# Nanobody changes against a BIG2 domain-containing protein

Target, a BIG2 domain-containing protein from a Bacteroidales bacterium: MRNRMIINSLVCFLCISCIRSDGENLIQEINNDFLERIELSKKHIIMNVGDEILLCDIITGKFFSDYENTIIITHYPSNITVPEYNWMSSDPMVAEIRDNKLIGIFPGEALLIVKVKGLDEEAICSVTVLE

Starting nanobody binder and first reference (both chains are numbered sequentially): QVQLVESGGGSVQAGGSLRLSCAASGTISNIYVMGWFRQAPGKEREGVAALLVSDGSTYYADSVKGRFTVSLDNAKNTVYLQMNSLKPEDTALYYCAAYKKRRLGEPPPRYSSYWGQGTQVTVSA

Co-folded model of the target and the binder:
């Protein structure tokens, strides 16, 4: 069938759901982008001024044993490529993101927000920095 | 122990400027952040501006961005709050605060935070 004509013809309209070199679609590195949702491992955190919390995806999170000082983001379904994330603080004076860490700056309340790059999917964690 | 002494408060007309000072003394070598809070009558205390001692990074509440500037004079161990374009809504008691990083095994934040006595700022229409 035309959809199975394969595969070294990258310029060829003989795309195979999709292109590659042997009998399958030209689905070379095509990620099956059916992201349903994301979740944060914590929805509320309390931290002190100067505390640092590491912001991890699910794969990176497996390498850290300090669960108390991490926030892990999980994507669903789990069998897709880890999404690209954008992390934000609603109030950098209270808590700021630097080098994949959330850092307690000054006492107050803020939101830690993560968005999936290019999609409308997001998750939120409330943050209290104590005096 | 850290002692913080504020000065520079007073009364000013709307649109005016004031400069608050907070002189720090004592065991100040491990202060992580210094900053300013304010509290107006009947309102909760709110953070105004902060400065990281290590790299001089500054942070501001949205209500004061572009009008207030926090700075540090390392030679005098003094933090300043330059307040420009003052509004009646800026009327409050202004407090300086200093924070050390919490260390493992130390008591809760009240042993790692220090406060000044407060200095009044009054902005009249």
């Amino acid at each position: 069938m035309r959809n199975r004509m394969i595969i070294n013809s990258l310029v060829c309209f003989l795309c195979i759901s999709c292109i590659r070199s042997d009998g399958e679609n030209l689905i070379q590195e095509i990620n099956n982008d059916f992201l349903e949702r994301i979740e944060l491992s914590k929805k509320h955190i309390i931290m002190n001024v100067g505390d640092e919390i590491l912001l991890c995806d699910i794969i990176t999170g497996k390498f850290f044993s300090d669960y108390e000082n991490t926030i892990i983001i999980t994507h669903y379904p789990s069998n897709i490529t880890v999404p690209e994330y954008n992390w934000m603080s609603s109030d950098p004076m209270v808590a700021e993101i630097r080098d994949n860490k959330l850092i307690g700056i000054f006492p107050g309340e803020a939101l830690l927000i993560v968005k999936v790059k290019g999609l409308d999917e997001e998750a939120i964690c409330s943050v209290t920095v104590l005096e | 122990q850290v002692q913080l002494v504020e000065s520079g408060g007073g009364s000013v007309q709307a649109g005016g400027s004031l400069r608050l000072s907070c002189a720090a003394s004592g065991t100040i070598s491990n202060i992580y952040v210094m900053g300013w809070f304010r509290q107006a009558p009947g309102k909760e205390r709110e953070g105004v501006a902060a400065l990281l001692v290590s790299d001089g990074s500054t942070y501001y509440a949205d209500s004061v961005k572009g009008r207030f500037t926090v700075s540090l004079d390392n030679a005098k161990n003094t933090v300043y709050l330059q307040m420009n374009s003052l509004k009646p809504e800026d009327t409050a008691l202004y407090y300086c605060a200093a924070y050390k990083k919490r260390r493992l095994g130390e008591p809760p934040p009240r042993y790692s935070s220090y406060w000044g006595q407060g200095t009044q700022v009054t902005v009249s229409a």

All structures and outcomes are computed rather than measured, with each change's effect inferred from the predicted interface.

## Candidate 1: R110Y

Problem: Would R110Y leave the binder gripping the target any differently from the reference?

Solution: Yes, predicted binding is far weaker. R110, in the binder's CDR3, has no lasting contact with the target, yet with tyrosine there the complex cannot be modelled reliably. The contacts do not explain this loss.

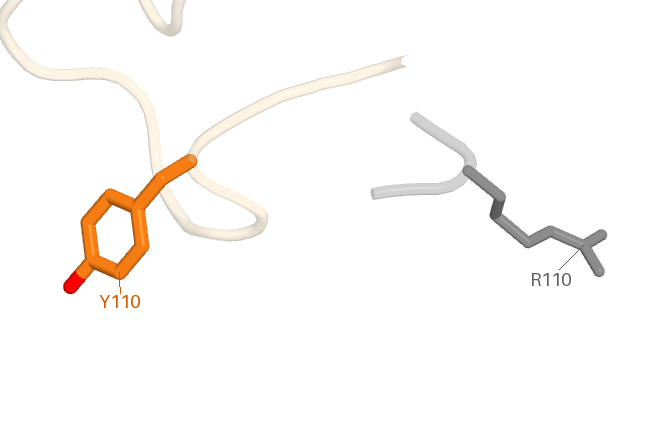
R110Y on the reference pose, with no target residue near enough to draw; close-ups show old side chains gray, new ones orange and target residues blue. These views use one predicted model apiece and draw its polar contacts as dashes; the discussion ignores those that don't recur across predictions.

## Candidate 2: K100P

Problem: What does K100P do to target engagement?

Solution: Engagement is probably much weaker. The binder's K100, in CDR3, only grazes target V49, and the proline variant finds no dependable placement. Proline restricts the backbone, which may not suit the loop in this particular sequence.

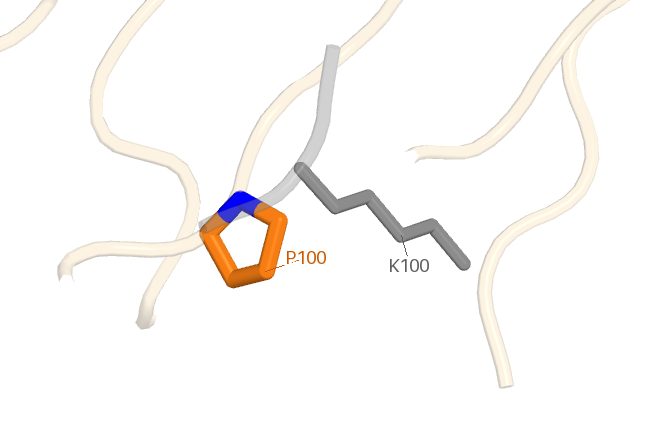
K100P, with no target residue near enough to draw.

## Candidate 3: Y32K+V33I

Problem: Is it true that Y32K+V33I would impair recognition of the target?

Solution: True, predicted recognition suffers severely. In the reference's CDR1, Y32 rests against target V49 and G50, and V33 against target F106. The variant's position is uncertain. Added charge or bulk could disturb this nonpolar patch, but neither change is tested alone.

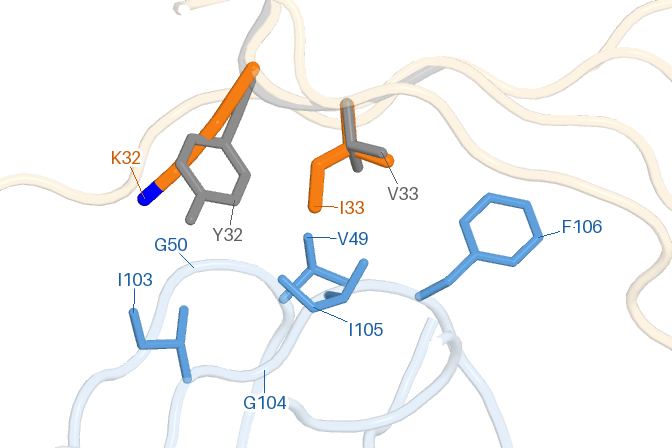
Y32K+V33I on the reference pose, near target V49, G50, I105 and F106.

## Candidate 4: A50V+Y99F+P109R

Problem: Does A50V+Y99F+P109R weaken or strengthen association with the target?

Solution: It greatly weakens predicted association. The binder's A50 in CDR2 meets target F106. In CDR3, Y99 lies against target V49, F106, P107 and E131, while P109 also touches E131. No trustworthy arrangement emerges, and this candidate cannot separate the changes' effects.

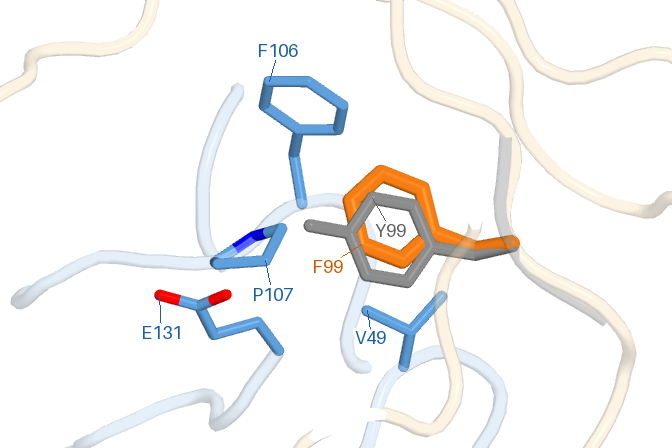
Y99F on the reference pose, with target V49, F106, P107 and E131.

## Candidate 5: M34L+Y99F+S113D

Problem: Would M34L+Y99F+S113D alter how tightly the binder holds the target?

Solution: Yes, the expected hold is far weaker, with no reliable docking. Besides altering Y99, the candidate replaces the binder's M34 (CDR1) and S113 (CDR3), which skim target F106 and E131 respectively. Aspartate might repel E131, though no single change can be blamed.

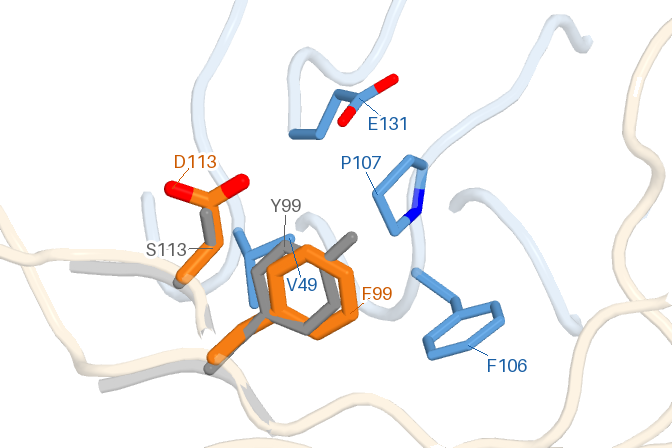
Y99F+S113D on the reference pose, with target V49, F106, P107 and E131.

## Candidate 6: A50V

Problem: What consequence does A50V alone have for engagement?

Solution: Engagement is probably much weaker. The binder's A50 sets a single methyl group against target F106, and with valine the complex becomes uncertain. A branched side chain likely crowds this spot. This change could by itself account for candidate 4's result.

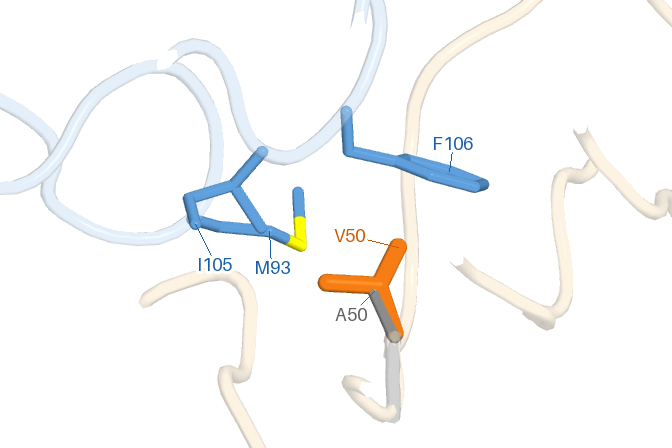
A50V on the reference pose, with target M93, I105 and F106.

## Candidate 7: Y32P+Y59F+Y99F

Problem: Y32P+Y59F+Y99F would impair recognition: true or false?

Solution: True, modelled recognition drops sharply and no clear binding position remains. The binder's Y59, in CDR2, lies against target P92, M93, E96 and I105 and hydrogen-bonds to E96 and R98. Phenylalanine lacks its hydroxyl, and proline at 32 removes the ring beside target V49 and G50. Either may matter, and Y99F is again not isolated.

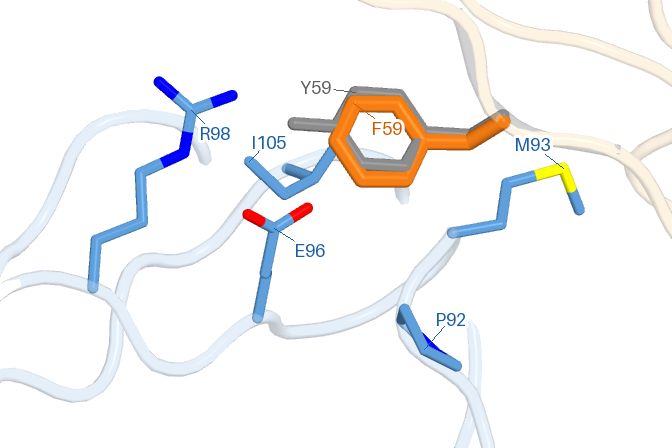
Y59F on the reference pose, with target P92, M93, E96, R98 and I105.

## Candidate 8: Y32W+Y59W+Y99D

Problem: Is association weakened or strengthened by Y32W+Y59W+Y99D?

Solution: It is predicted to be greatly weakened, leaving the placement unresolved. All three binder tyrosines contact the target in the reference. Tryptophans need more room, and aspartate at 99 would bring negative charge near target V49, F106 and E131. Their individual costs are unknown.

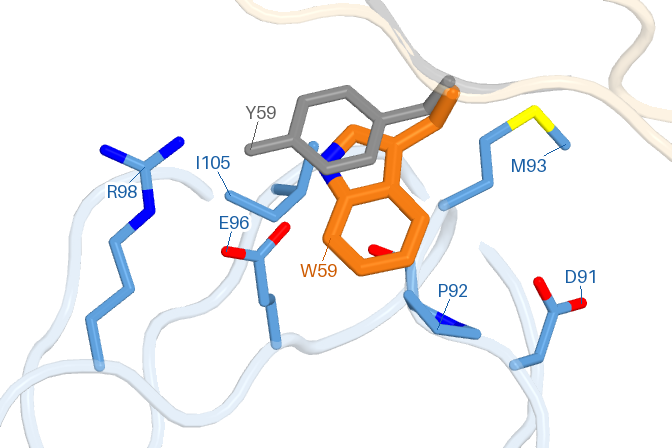
Y59W on the reference pose, with target P92, M93, E96, R98 and I105.

## Candidate 9: Y59R+Y99D

Problem: Would Y59R+Y99D bind any differently from the reference?

Solution: Yes, far more weakly in the prediction, which yields no credible complex. Arginine at binder position 59 could pair with target E96, but also neighbors the positive R98. Both changes replace a ring lying on largely nonpolar surface with a charge, a plausible shared cause.

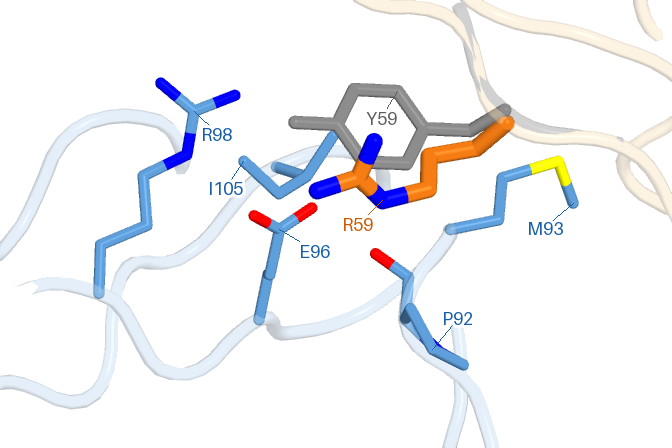
Y59R on the reference pose, with target P92, M93, E96, R98 and I105.

## Candidate 10: Y99K

Problem: How does Y99K affect engagement?

Solution: Engagement is probably much weaker, and the binder's position becomes doubtful. Although lysine could complement target E131, it lacks the flat face that Y99 presents to target V49, F106 and P107. This isolated change suggests that the site prefers an uncharged ring.

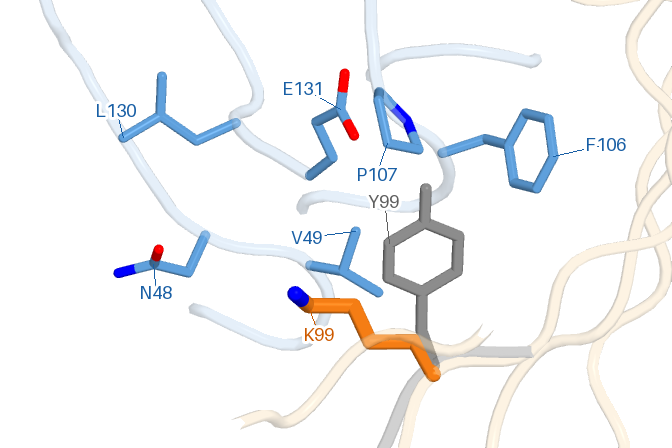
Y99K on the reference pose, with target V49, F106, P107 and E131.

## Candidate 11: L104Y

Problem: Is it true that L104Y would impair recognition?

Solution: Not true; predicted recognition improves. The binder's L104, in CDR3, has no persistent target contact. Y104 nestles against target K42, I45, M47 and I53, and its backbone hydrogen-bonds to that of target E52. The larger ring appears to anchor the loop on the target's hydrophobic strand residues.

The binder also shifts. Its Y32 leaves target V49, meets I103 and hydrogen-bonds to E52. Its V33 moves from target F106 to V49, and its Y59 loses the hydrogen bond to target R98. L104Y is carried forward as the reference.

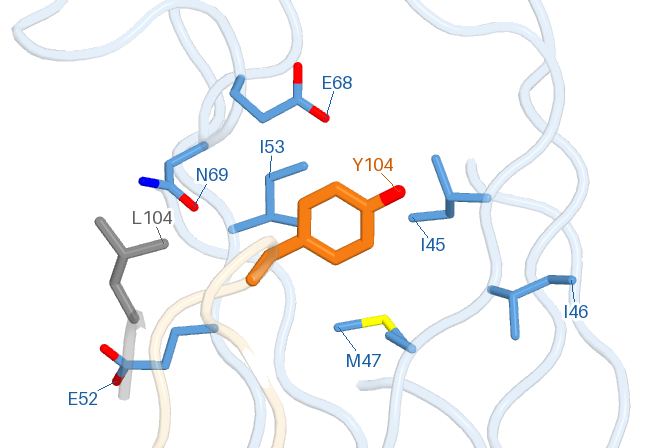
L104Y, with the old binder laid onto the new pose, near target I45, M47, E52 and I53.

## Candidate 12: Y32S+Y59K+K100L

Problem: Does Y32S+Y59K+K100L weaken or strengthen association?

Solution: It weakens modelled association greatly, and no convincing pose is found. The binder gives up Y32's ring beside target G50 and I103, Y59's ring beside target P92, M93 and I105, and K100, which merely brushes target G50. Losing Y59's broad contact is a plausible but unisolated cause.

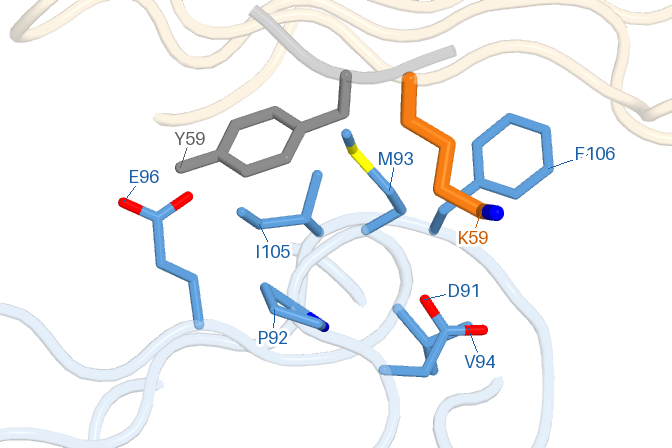
Y59K with target P92, M93, E96, I105 and F106.

## Candidate 13: A50I+S57T+Y99N

Problem: Would A50I+S57T+Y99N change the strength of binding?

Solution: Yes, predicted binding is far weaker, despite some new contacts. The binder's I50 adds target M93 to its F106 contact, and T57 in CDR2 keeps serine's hydrogen bond to target R98. N99 still touches target V49 and bonds to the I105 backbone.

However, the binder moves. Its Y32 loses target G50 and the E52 hydrogen bond, and its V33 trades target V49 for I105. Bulk at 50 may contribute, consistent with A50V, but the changes are not separated.

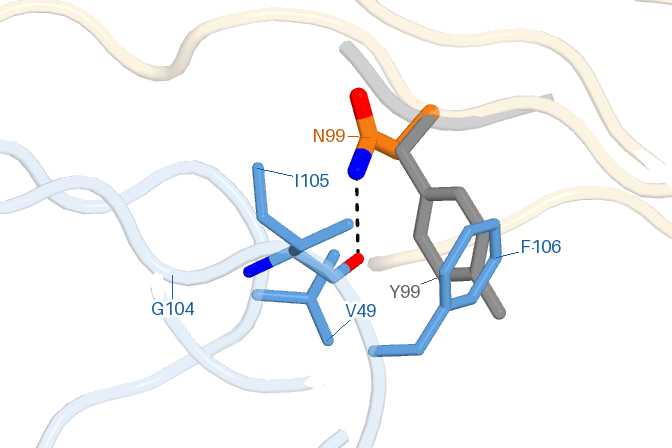
Y99N, with the old binder laid onto the new pose, near target V49, G104, I105 and F106.

## Candidate 14: S57Q+Y59A

Problem: What follows for engagement from S57Q+Y59A?

Solution: Engagement is probably much weaker. The binder's Q57 touches target E96 but lacks serine's hydrogen bond to R98. A59 reaches target M93 and F106, giving up tyrosine's contacts with P92 and I105 and its hydrogen bond to E96. Together the changes seem to strip CDR2 of both polar and nonpolar support.

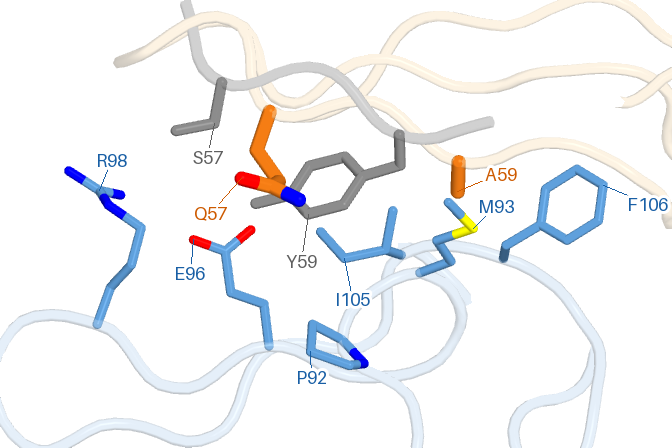
S57Q+Y59A with target P92, M93, E96, R98, I105 and F106.

## Candidate 15: Y32N+K100P

Problem: Y32N+K100P would impair recognition: true or false?

Solution: False; recognition is expected to improve. The binder's N32 gives up tyrosine's packing against target G50 and I103, but hydrogen-bonds to the G50 backbone and keeps a bond to E52. A compact amide may suit these polar partners. P100, much like lysine, only skims the target, at V49 and G50.

The gain comes despite binder R102 losing a hydrogen bond to target N48, and binder R103 a salt bridge to target D66. K100P alone is costly in candidate 2, so its effect apparently depends on the surrounding sequence. Neither change earns sole credit, and both join the reference.

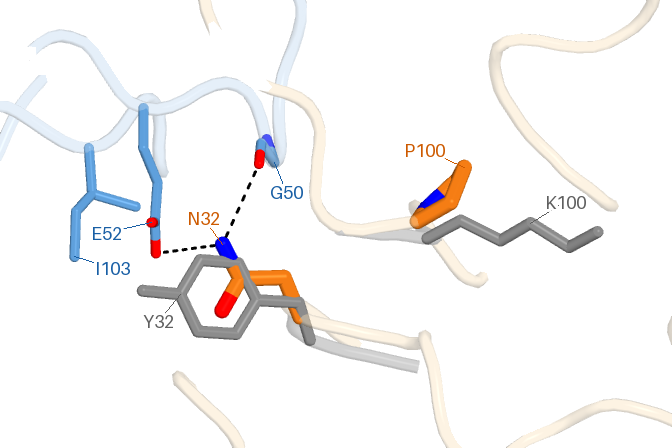
Y32N+K100P with target G50, E52 and I103.

## Candidate 16: Y99F+R103S+G105Q

Problem: Does Y99F+R103S+G105Q weaken or strengthen association?

Solution: It strengthens predicted association. The binder's F99 retains target V49 and adds E131. Also in CDR3, S103 stays at the fringe of target E52 and N69, while position 105 exchanges a glancing contact with target E68 for one with I46.

Nearby, binder Y104 gains target N69, P108 meets target I46, and the P109 backbone hydrogen-bonds to target N48. The loop seems to seat more closely, though no change is isolated. Earlier Y99F losses involve other changes and precede L104Y, so they do not rule out phenylalanine. All three changes are kept.

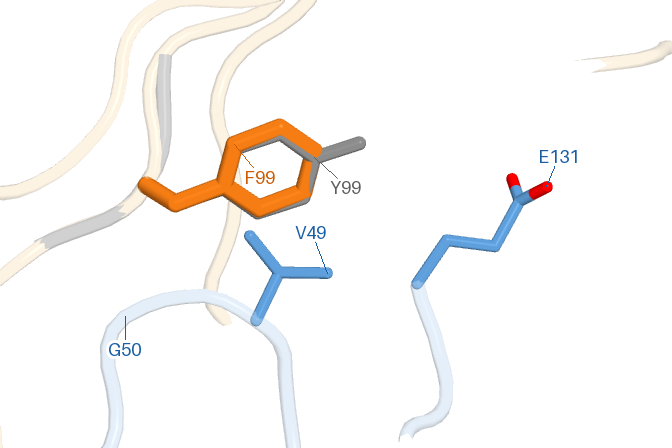
Y99F with target V49, G50 and E131.

## Y32N+Y99F+K100P+R103S+L104Y+G105Q

Candidate 16 is the best design overall, with a confidently modelled interface and far stronger predicted binding than the start.

Final sequence: QVQLVESGGGSVQAGGSLRLSCAASGTISNINVMGWFRQAPGKEREGVAALLVSDGSTYYADSVKGRFTVSLDNAKNTVYLQMNSLKPEDTALYYCAAFPKRSYQEPPPRYSSYWGQGTQVTVSA

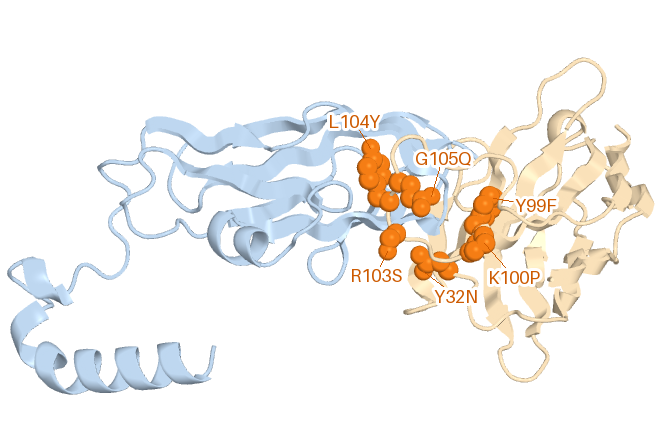
The final complex, with the target pale blue, the binder pale orange and side chains that differ from the start as orange spheres.

## What this target wants from a binder

The predictions favor a CDR3 that lies along the target's strands. Tyrosine at binder position 104, the only change shown to help alone, covers target I45, M47 and I53. Binder R102 adds backbone hydrogen bonds to target G50 and E52 and a salt bridge to D51. Position 99 suits an uncharged aromatic ring against target V49, and asparagine at 32, tested alongside P100, supplies hydrogen bonds to target G50 and E52.

In CDR2, they favor keeping a small A50 against target F106, D55 and S57 as polar partners for target R98, and Y59 spanning target P92, M93, E96 and I105. In the framework, binder F37 meets target P107, while R45 and W115 engage target E131.

They disfavor added bulk at binder position 50, charge at 99, and replacing Y59, although that is tested only in combinations. Positions with little contact also call for care: R110Y is costly on the starting sequence, and proline at 100 is favored only in the company of Y104 and N32.